The target is 30S ribosomal protein S8 from Pucciniales, the rust fungi, though the sequence used here may be just one domain. The site of interest combines helices, short stretches of strand and a loop, and the binder is a nanobody.

Target sequence: MSRRIIRPSLPYDLCAHLQNSARSRFRTVPVPSSALNLSLLSILLDQGFISSLTRGTTKAPDPVGFLASPISQRRLWIEHKFRDEQPVLRAAKLVSKPSLRVYKDRELLTRFISQQLTLGEICVVRSIDGQFLWEAREALKHLDNQQSIEVICRVSS

Starting nanobody: EVQLVESGGGLVKPGGSLRLSCAASGFTFSTYAMAWFRQAPGKEREFVSAIDPVGSTEYADSVKGRFTISRDNAKNSLYLQMNSLRAEDTAVYYCARNNFGSQLSSLSTYHYWGQGTLVTVSS

All structures and binding effects described here come from computation, not measurement. Residues are numbered sequentially along each chain, not by an antibody scheme. Each variant is built from and compared with the working design, the best one so far.

## Variant 1: V54Y/S102E/T109S

What happens with V54Y/S102E/T109S, spanning the binder's CDR2 and CDR3 loops?

Prediction: The combination is computed to be unfavorable. Neither it nor the starting design can be placed reliably on the target, so contacts cannot say why.

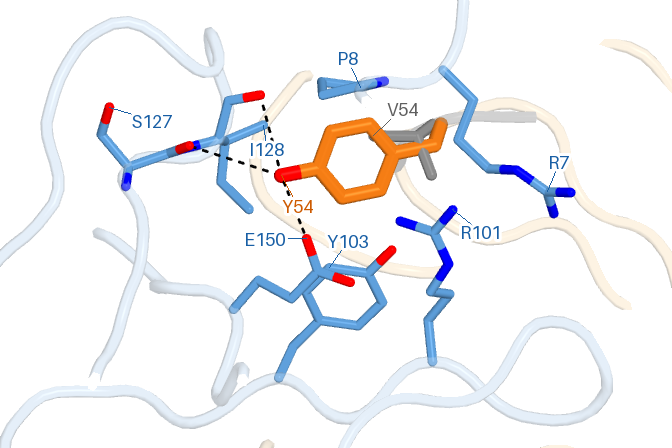
V54Y near target Arg101, Tyr103 and Ile128, with the old binder overlaid on the new pose (old side chain gray, new orange, target blue). In every panel, a dashed line is a polar contact in that particular model; the text counts only contacts that most of the models share.

## Variant 2: F100Y

Does adding a hydroxyl in CDR3 with F100Y matter?

Prediction: It is predicted to be harmful here. The binding geometry is still uncertain, leaving the result unexplained, and the starting design stays.

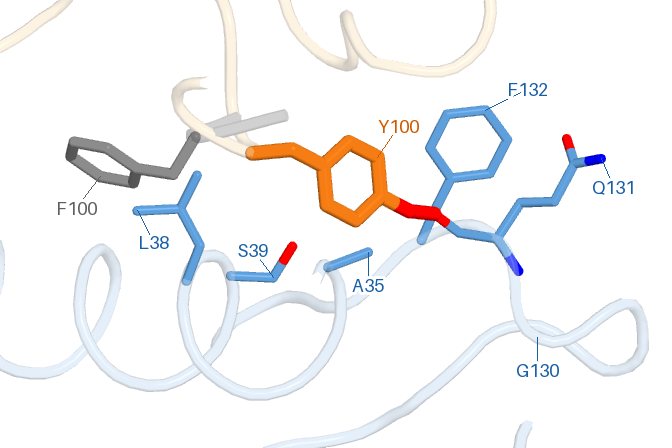
F100Y near target Leu38, Ser39 and Phe132, with the old binder overlaid on the new pose.

## Variant 3: T28P/H111F

What about T28P/H111F, putting proline in CDR1 and phenylalanine in CDR3?

Prediction: This is expected to be a weaker binder. Again there is no dependable interface to interpret, and neither substitution is kept.

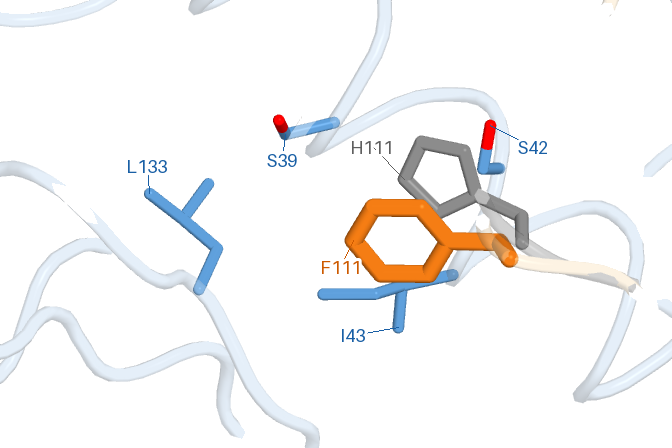
H111F near target Ser42, Ile43 and Leu133, with the old binder overlaid on the new pose.

## Variant 4: N99S

How does N99S, a smaller polar residue in CDR3, fare?

Prediction: It is computed to be highly favorable and joins the working design. With Asn99 the binder had no clear placement. Now it has one, with Ser99 resting against and hydrogen bonding to target Trp134. Serine probably fits where asparagine's larger amide cannot.

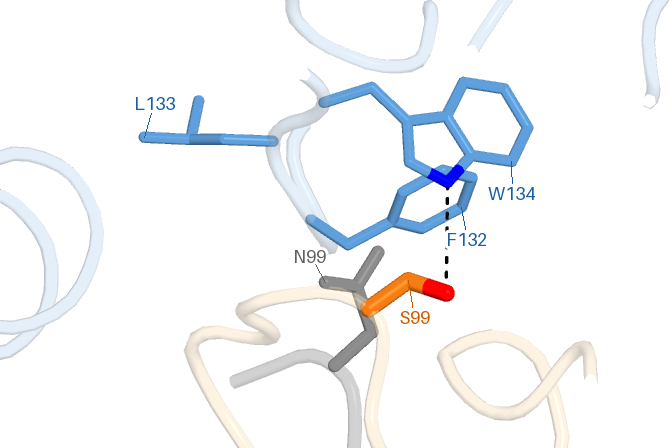
N99S beside target Phe132, Leu133 and Trp134.

## Variant 5: T31K

What does a positive charge in CDR1, through T31K, do?

Prediction: It is predicted to be very harmful. Binder Thr31 touches target Leu45 and Asp46 and hydrogen bonds to the latter, whereas the lysine variant has no reliable placement. Although lysine complements the aspartate's charge, it may be too long for this close contact.

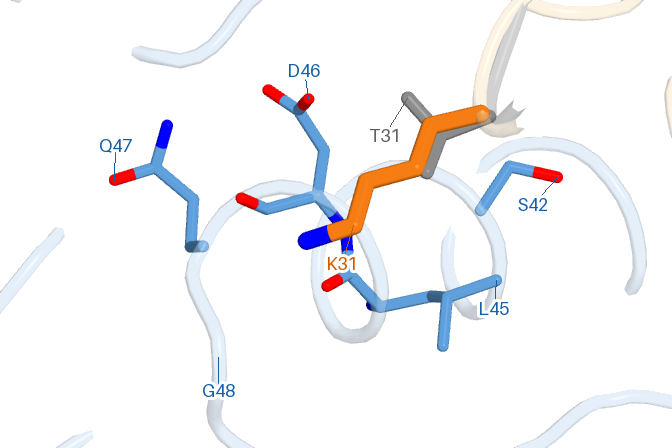
T31K overlaid on the earlier pose, near target Leu45 and Asp46.

## Variant 6: F100P

How does the design respond to F100P in CDR3?

Prediction: A much weaker binder is expected. Binder Phe100 nestles against target Ser39, Ser42, Ile43 and Leu133, while its backbone hydrogen bonds to Ser39 and the Leu133 backbone. With proline, the interface becomes uncertain. Proline lacks both the aromatic ring and a backbone NH, and either loss could matter.

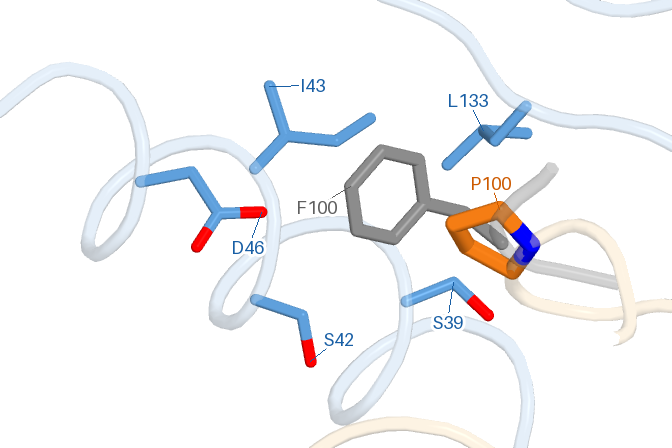
F100P among target Ser39, Ser42, Ile43 and Leu133.

## Variant 7: Y32F/Y112P

What if Y32F/Y112P replaces a tyrosine in each of CDR1 and CDR3?

Prediction: The pair is computed to be strongly unfavorable. Binder Tyr32 hydrogen bonds to target Asp46, and Tyr112 to target Glu138 and His142. Neither replacement has a hydroxyl to offer, and the variant cannot be placed with confidence. The two effects cannot be separated.

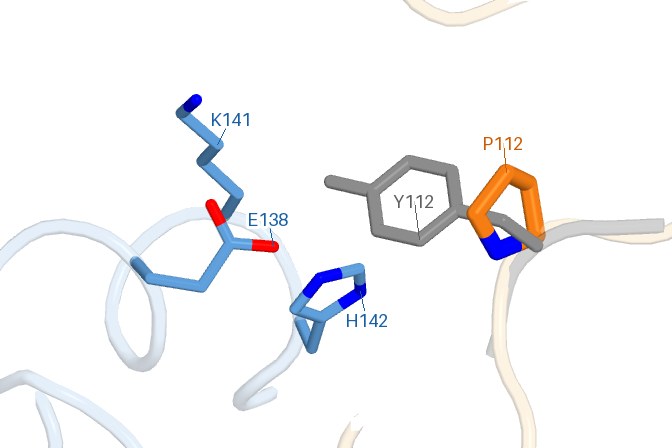
Y112P overlaid on the earlier pose, near target Glu138, Lys141 and His142.

## Variant 8: S108G

Does removing a CDR3 side chain with S108G change anything?

Prediction: It is predicted to be harmless, with no clear gain. Binder Ser108 only grazes target Asp129, Gln131 and Phe132, and glycine just brushes Phe132, so little seems at stake. Serine stays.

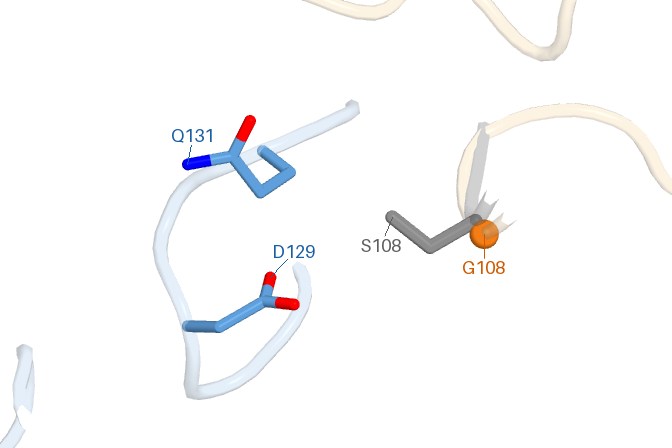
S108G near target Asp129 and Gln131.

## Variant 9: P53V

What follows from P53V in CDR2?

Prediction: This substitution is predicted to be helpful and is carried forward. Binder Pro53 hardly reaches target Ser42, while valine settles against target Leu38, a hydrophobic pairing that plausibly explains the gain. Binder Ser99 also picks up contact with target Phe132.

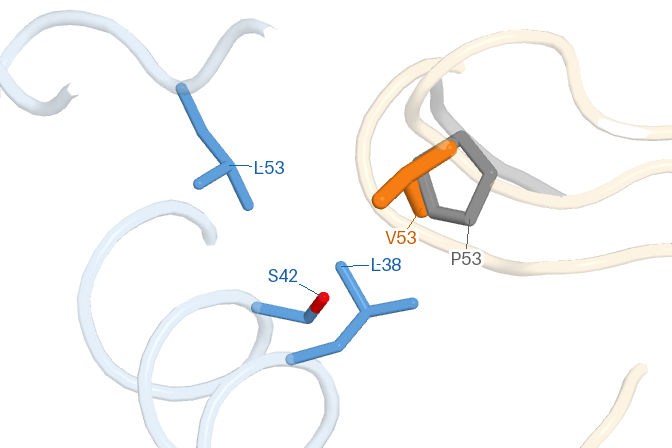
P53V beside target Leu38, Ser42 and Leu53.

## Variant 10: F100V

How does a smaller hydrophobic residue, F100V, perform in CDR3?

Prediction: It is computed to be very unfavorable. The well-defined interface disappears, perhaps because valine is too short to cover the surface that phenylalanine spans, from target Ser39 and Ile43 to Leu133.

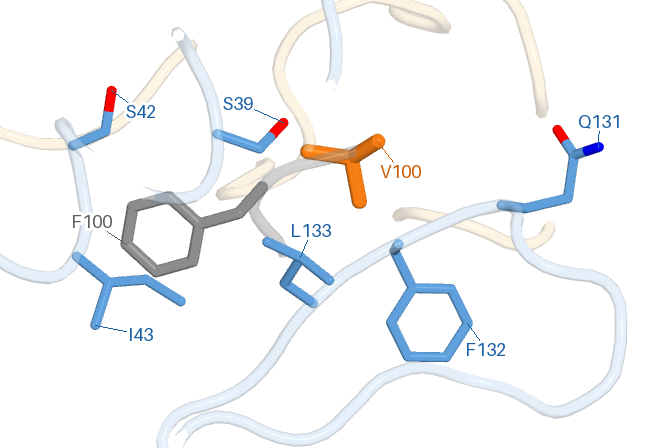
F100V overlaid on the earlier pose, near target Ser39, Ile43 and Leu133.

## Variant 11: R97Q/S102R

What if R97Q/S102R moves a positive charge along CDR3?

Prediction: The result is expected to be a far weaker binder. Binder Arg97 forms a salt bridge with target Glu138, and Ser102 hydrogen bonds to the backbone of target Gln131. The variant has no trustworthy placement. Glutamine cannot make that salt bridge, and the new arginine may also crowd the site.

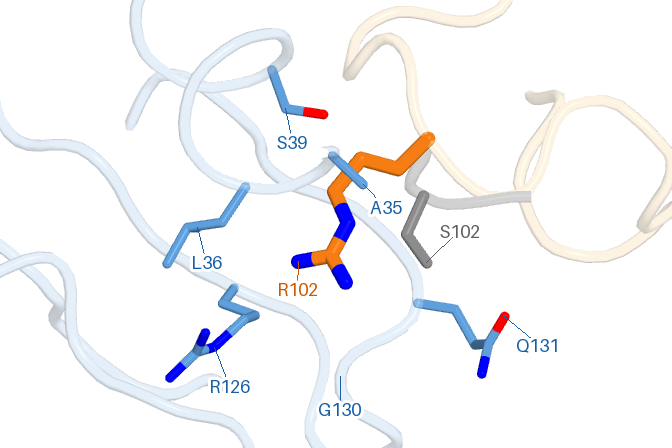
S102R overlaid on the earlier pose, near target Ala35, Leu36 and Gln131.

## Variant 12: G55K/S56T/S102G

How does G55K/S56T/S102G, across CDR2 and CDR3, compare?

Prediction: It is predicted to be harmful. Binder Gly55 skims target Arg55, while Lys55 finds no lasting partner. Thr56 preserves serine's hydrogen bond to Arg55. Gly102 keeps the backbone pairing with target Gln131 but loses the side-chain hydrogen bond, one possible source of the decline.

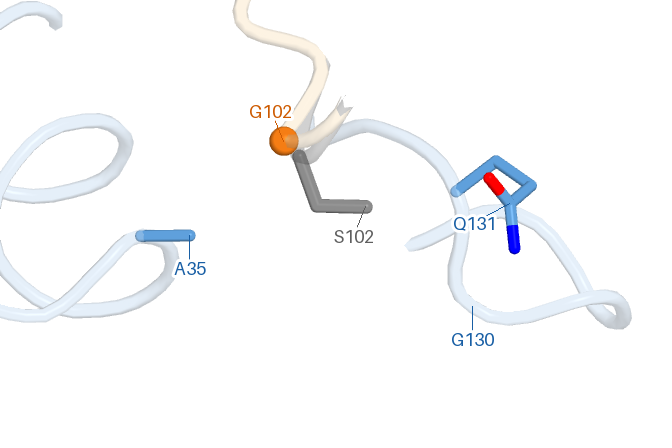
S102G beside target Ala35, Gly130 and Gln131.

## Variant 13: S56G/S102V/L107A

And S56G/S102V/L107A, in the same two loops?

Prediction: This is expected to be a much stronger binder, and it becomes the working design. Binder Val102 retains the backbone pairing with target Gln131 and trades serine's side-chain hydrogen bond for packing against Ala35 and Gln131. Binder Gly101 gains a backbone hydrogen bond to target Ser39, while binder Ser99 loses touch with target Phe132.

Gly56 gives up the hydrogen bond to target Arg55, and binder position 107 makes no lasting contact either way. Valine's packing is the likeliest explanation, though no variant isolates it.

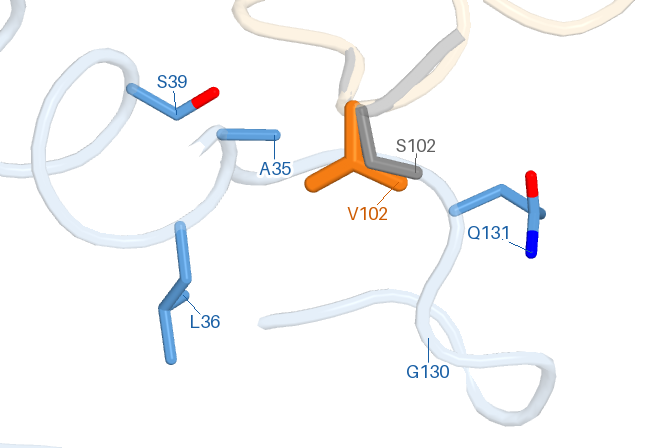
S102V among target Ala35, Leu36, Ser39 and Gln131.

## Variant 14: F100Y/V102L

What comes of enlarging two CDR3 residues with F100Y/V102L?

Prediction: The pair is computed to be favorable, and both are kept. Binder Tyr100 reproduces phenylalanine's contacts, while Leu102 keeps valine's and also reaches target Leu36. Binder Tyr32 loses its hydrogen bond to target Asp46. Leucine's added hydrophobic contact may drive the gain, since F100Y alone was predicted to be harmful, albeit in the starting design.

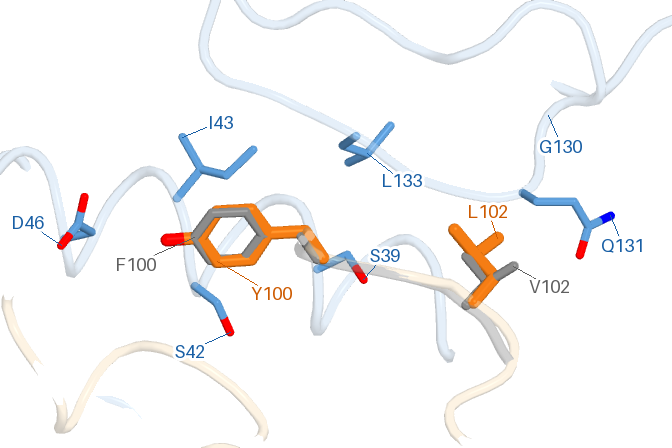
F100Y/V102L near target Ser39, Ile43, Gln131 and Leu133.

## Variant 15: T31I/Y32D/S99F

What is the effect of T31I/Y32D/S99F, in CDR1 and CDR3?

Prediction: Together they are predicted to be severely harmful, and the binder's placement becomes unclear. Ile31 lacks threonine's hydroxyl for bonding to target Asp46, and Asp32 puts a like charge where tyrosine lightly met that residue. Phe99 replaces the small hydrogen-bonding partner of target Trp134 with a bulky ring. Any of these could contribute.

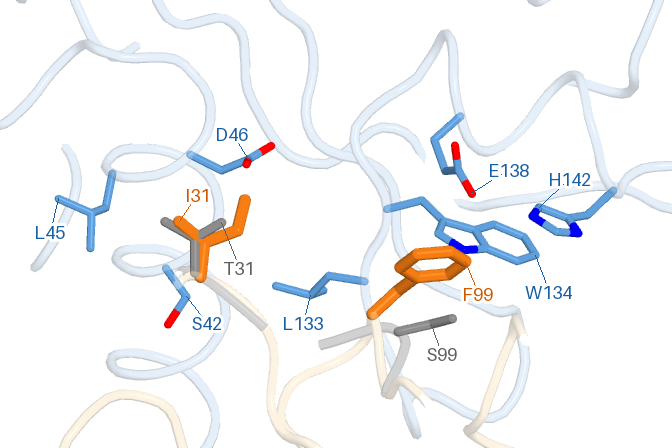
T31I/S99F overlaid on the earlier pose, near target Leu45, Asp46 and Trp134.

## Variant 16: T31N/Y100L

How does T31N/Y100L, again in CDR1 and CDR3, turn out?

Prediction: A far weaker binder is expected, with no dependable interface. Asparagine may fit target Leu45 and Asp46 less well than threonine, and leucine may not match the flat ring against target Ile43 and Leu133. Their shares of the loss are unknown.

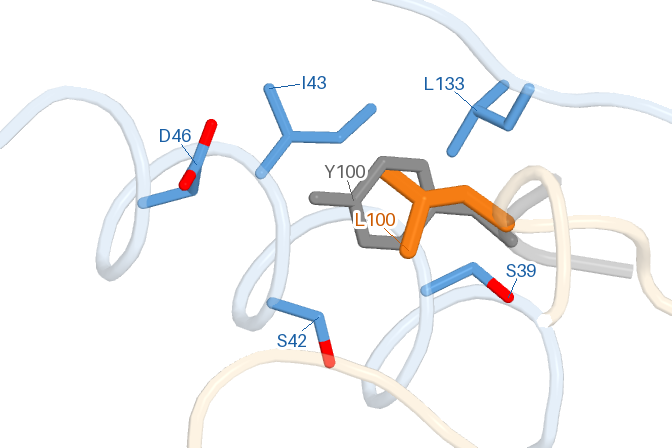
Y100L among target Ser39, Ser42, Ile43 and Leu133.

## Variant 17: L102F/Q103G

What does L102F/Q103G do at neighboring CDR3 positions?

Prediction: It is computed to be strongly unfavorable. Binder Phe102 keeps leucine's contacts and adds target Ser39, Phe132 and Leu133, while Gly103 loses a faint contact with target Gln131. Binder His111 gains contact with target His142.

Binder Ser99, however, loses its backbone pairing with target Leu133 and its packing and side-chain hydrogen bond with Trp134. It instead touches Phe132 and bonds to Trp134 through its backbone. The larger ring may displace the loop, or glycine may loosen it.

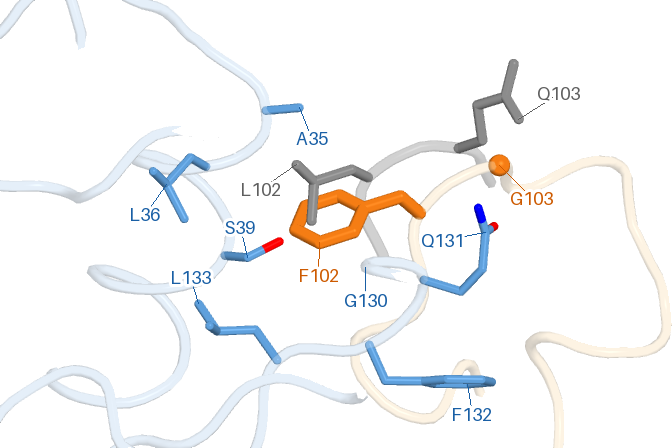
L102F/Q103G near target Leu36, Ser39, Gln131, Phe132 and Leu133.

## The resulting design

The best design overall is variant 14, which carries P53V/S56G/N99S/F100Y/S102L/L107A. It is expected to be a much stronger binder than the start, and its interface is modelled with confidence.

Final nanobody: EVQLVESGGGLVKPGGSLRLSCAASGFTFSTYAMAWFRQAPGKEREFVSAIDVVGGTEYADSVKGRFTISRDNAKNSLYLQMNSLRAEDTAVYYCARNSYGLQLSSASTYHYWGQGTLVTVSS

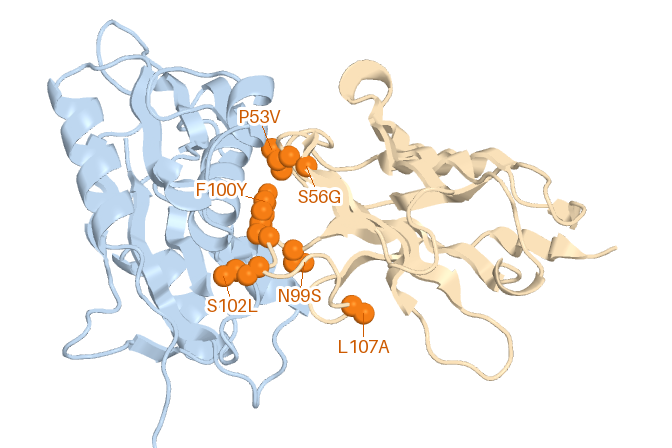
The whole final complex, with the target pale blue, the binder pale orange and side chains that differ from the start as orange spheres.

The predictions favor a CDR3 whose backbone pairs with target Gln131 and Leu133. Along that loop they favor a small serine at 99 beside target Trp134, an aromatic ring at 100 against Ile43 and Leu133, and probably a medium aliphatic residue at 102 near Ala35 and Leu36.

Around this core, binder Thr31 hydrogen bonds to target Asp46, Arg97 pairs with target Glu138, and Tyr112 bonds to target Glu138 and His142. Binder Thr109 and His111 lie against target Phe132. In CDR2, Asp52 and Val54 cover target Leu38, and valine is preferred to proline at 53.

The predictions argue against proline or valine at 100, lysine at 31 and asparagine at 99. With less certainty, because the substitutions came in groups, they also discourage bulk at 99, charged or aromatic residues at 102, and giving up Arg97 or Tyr112.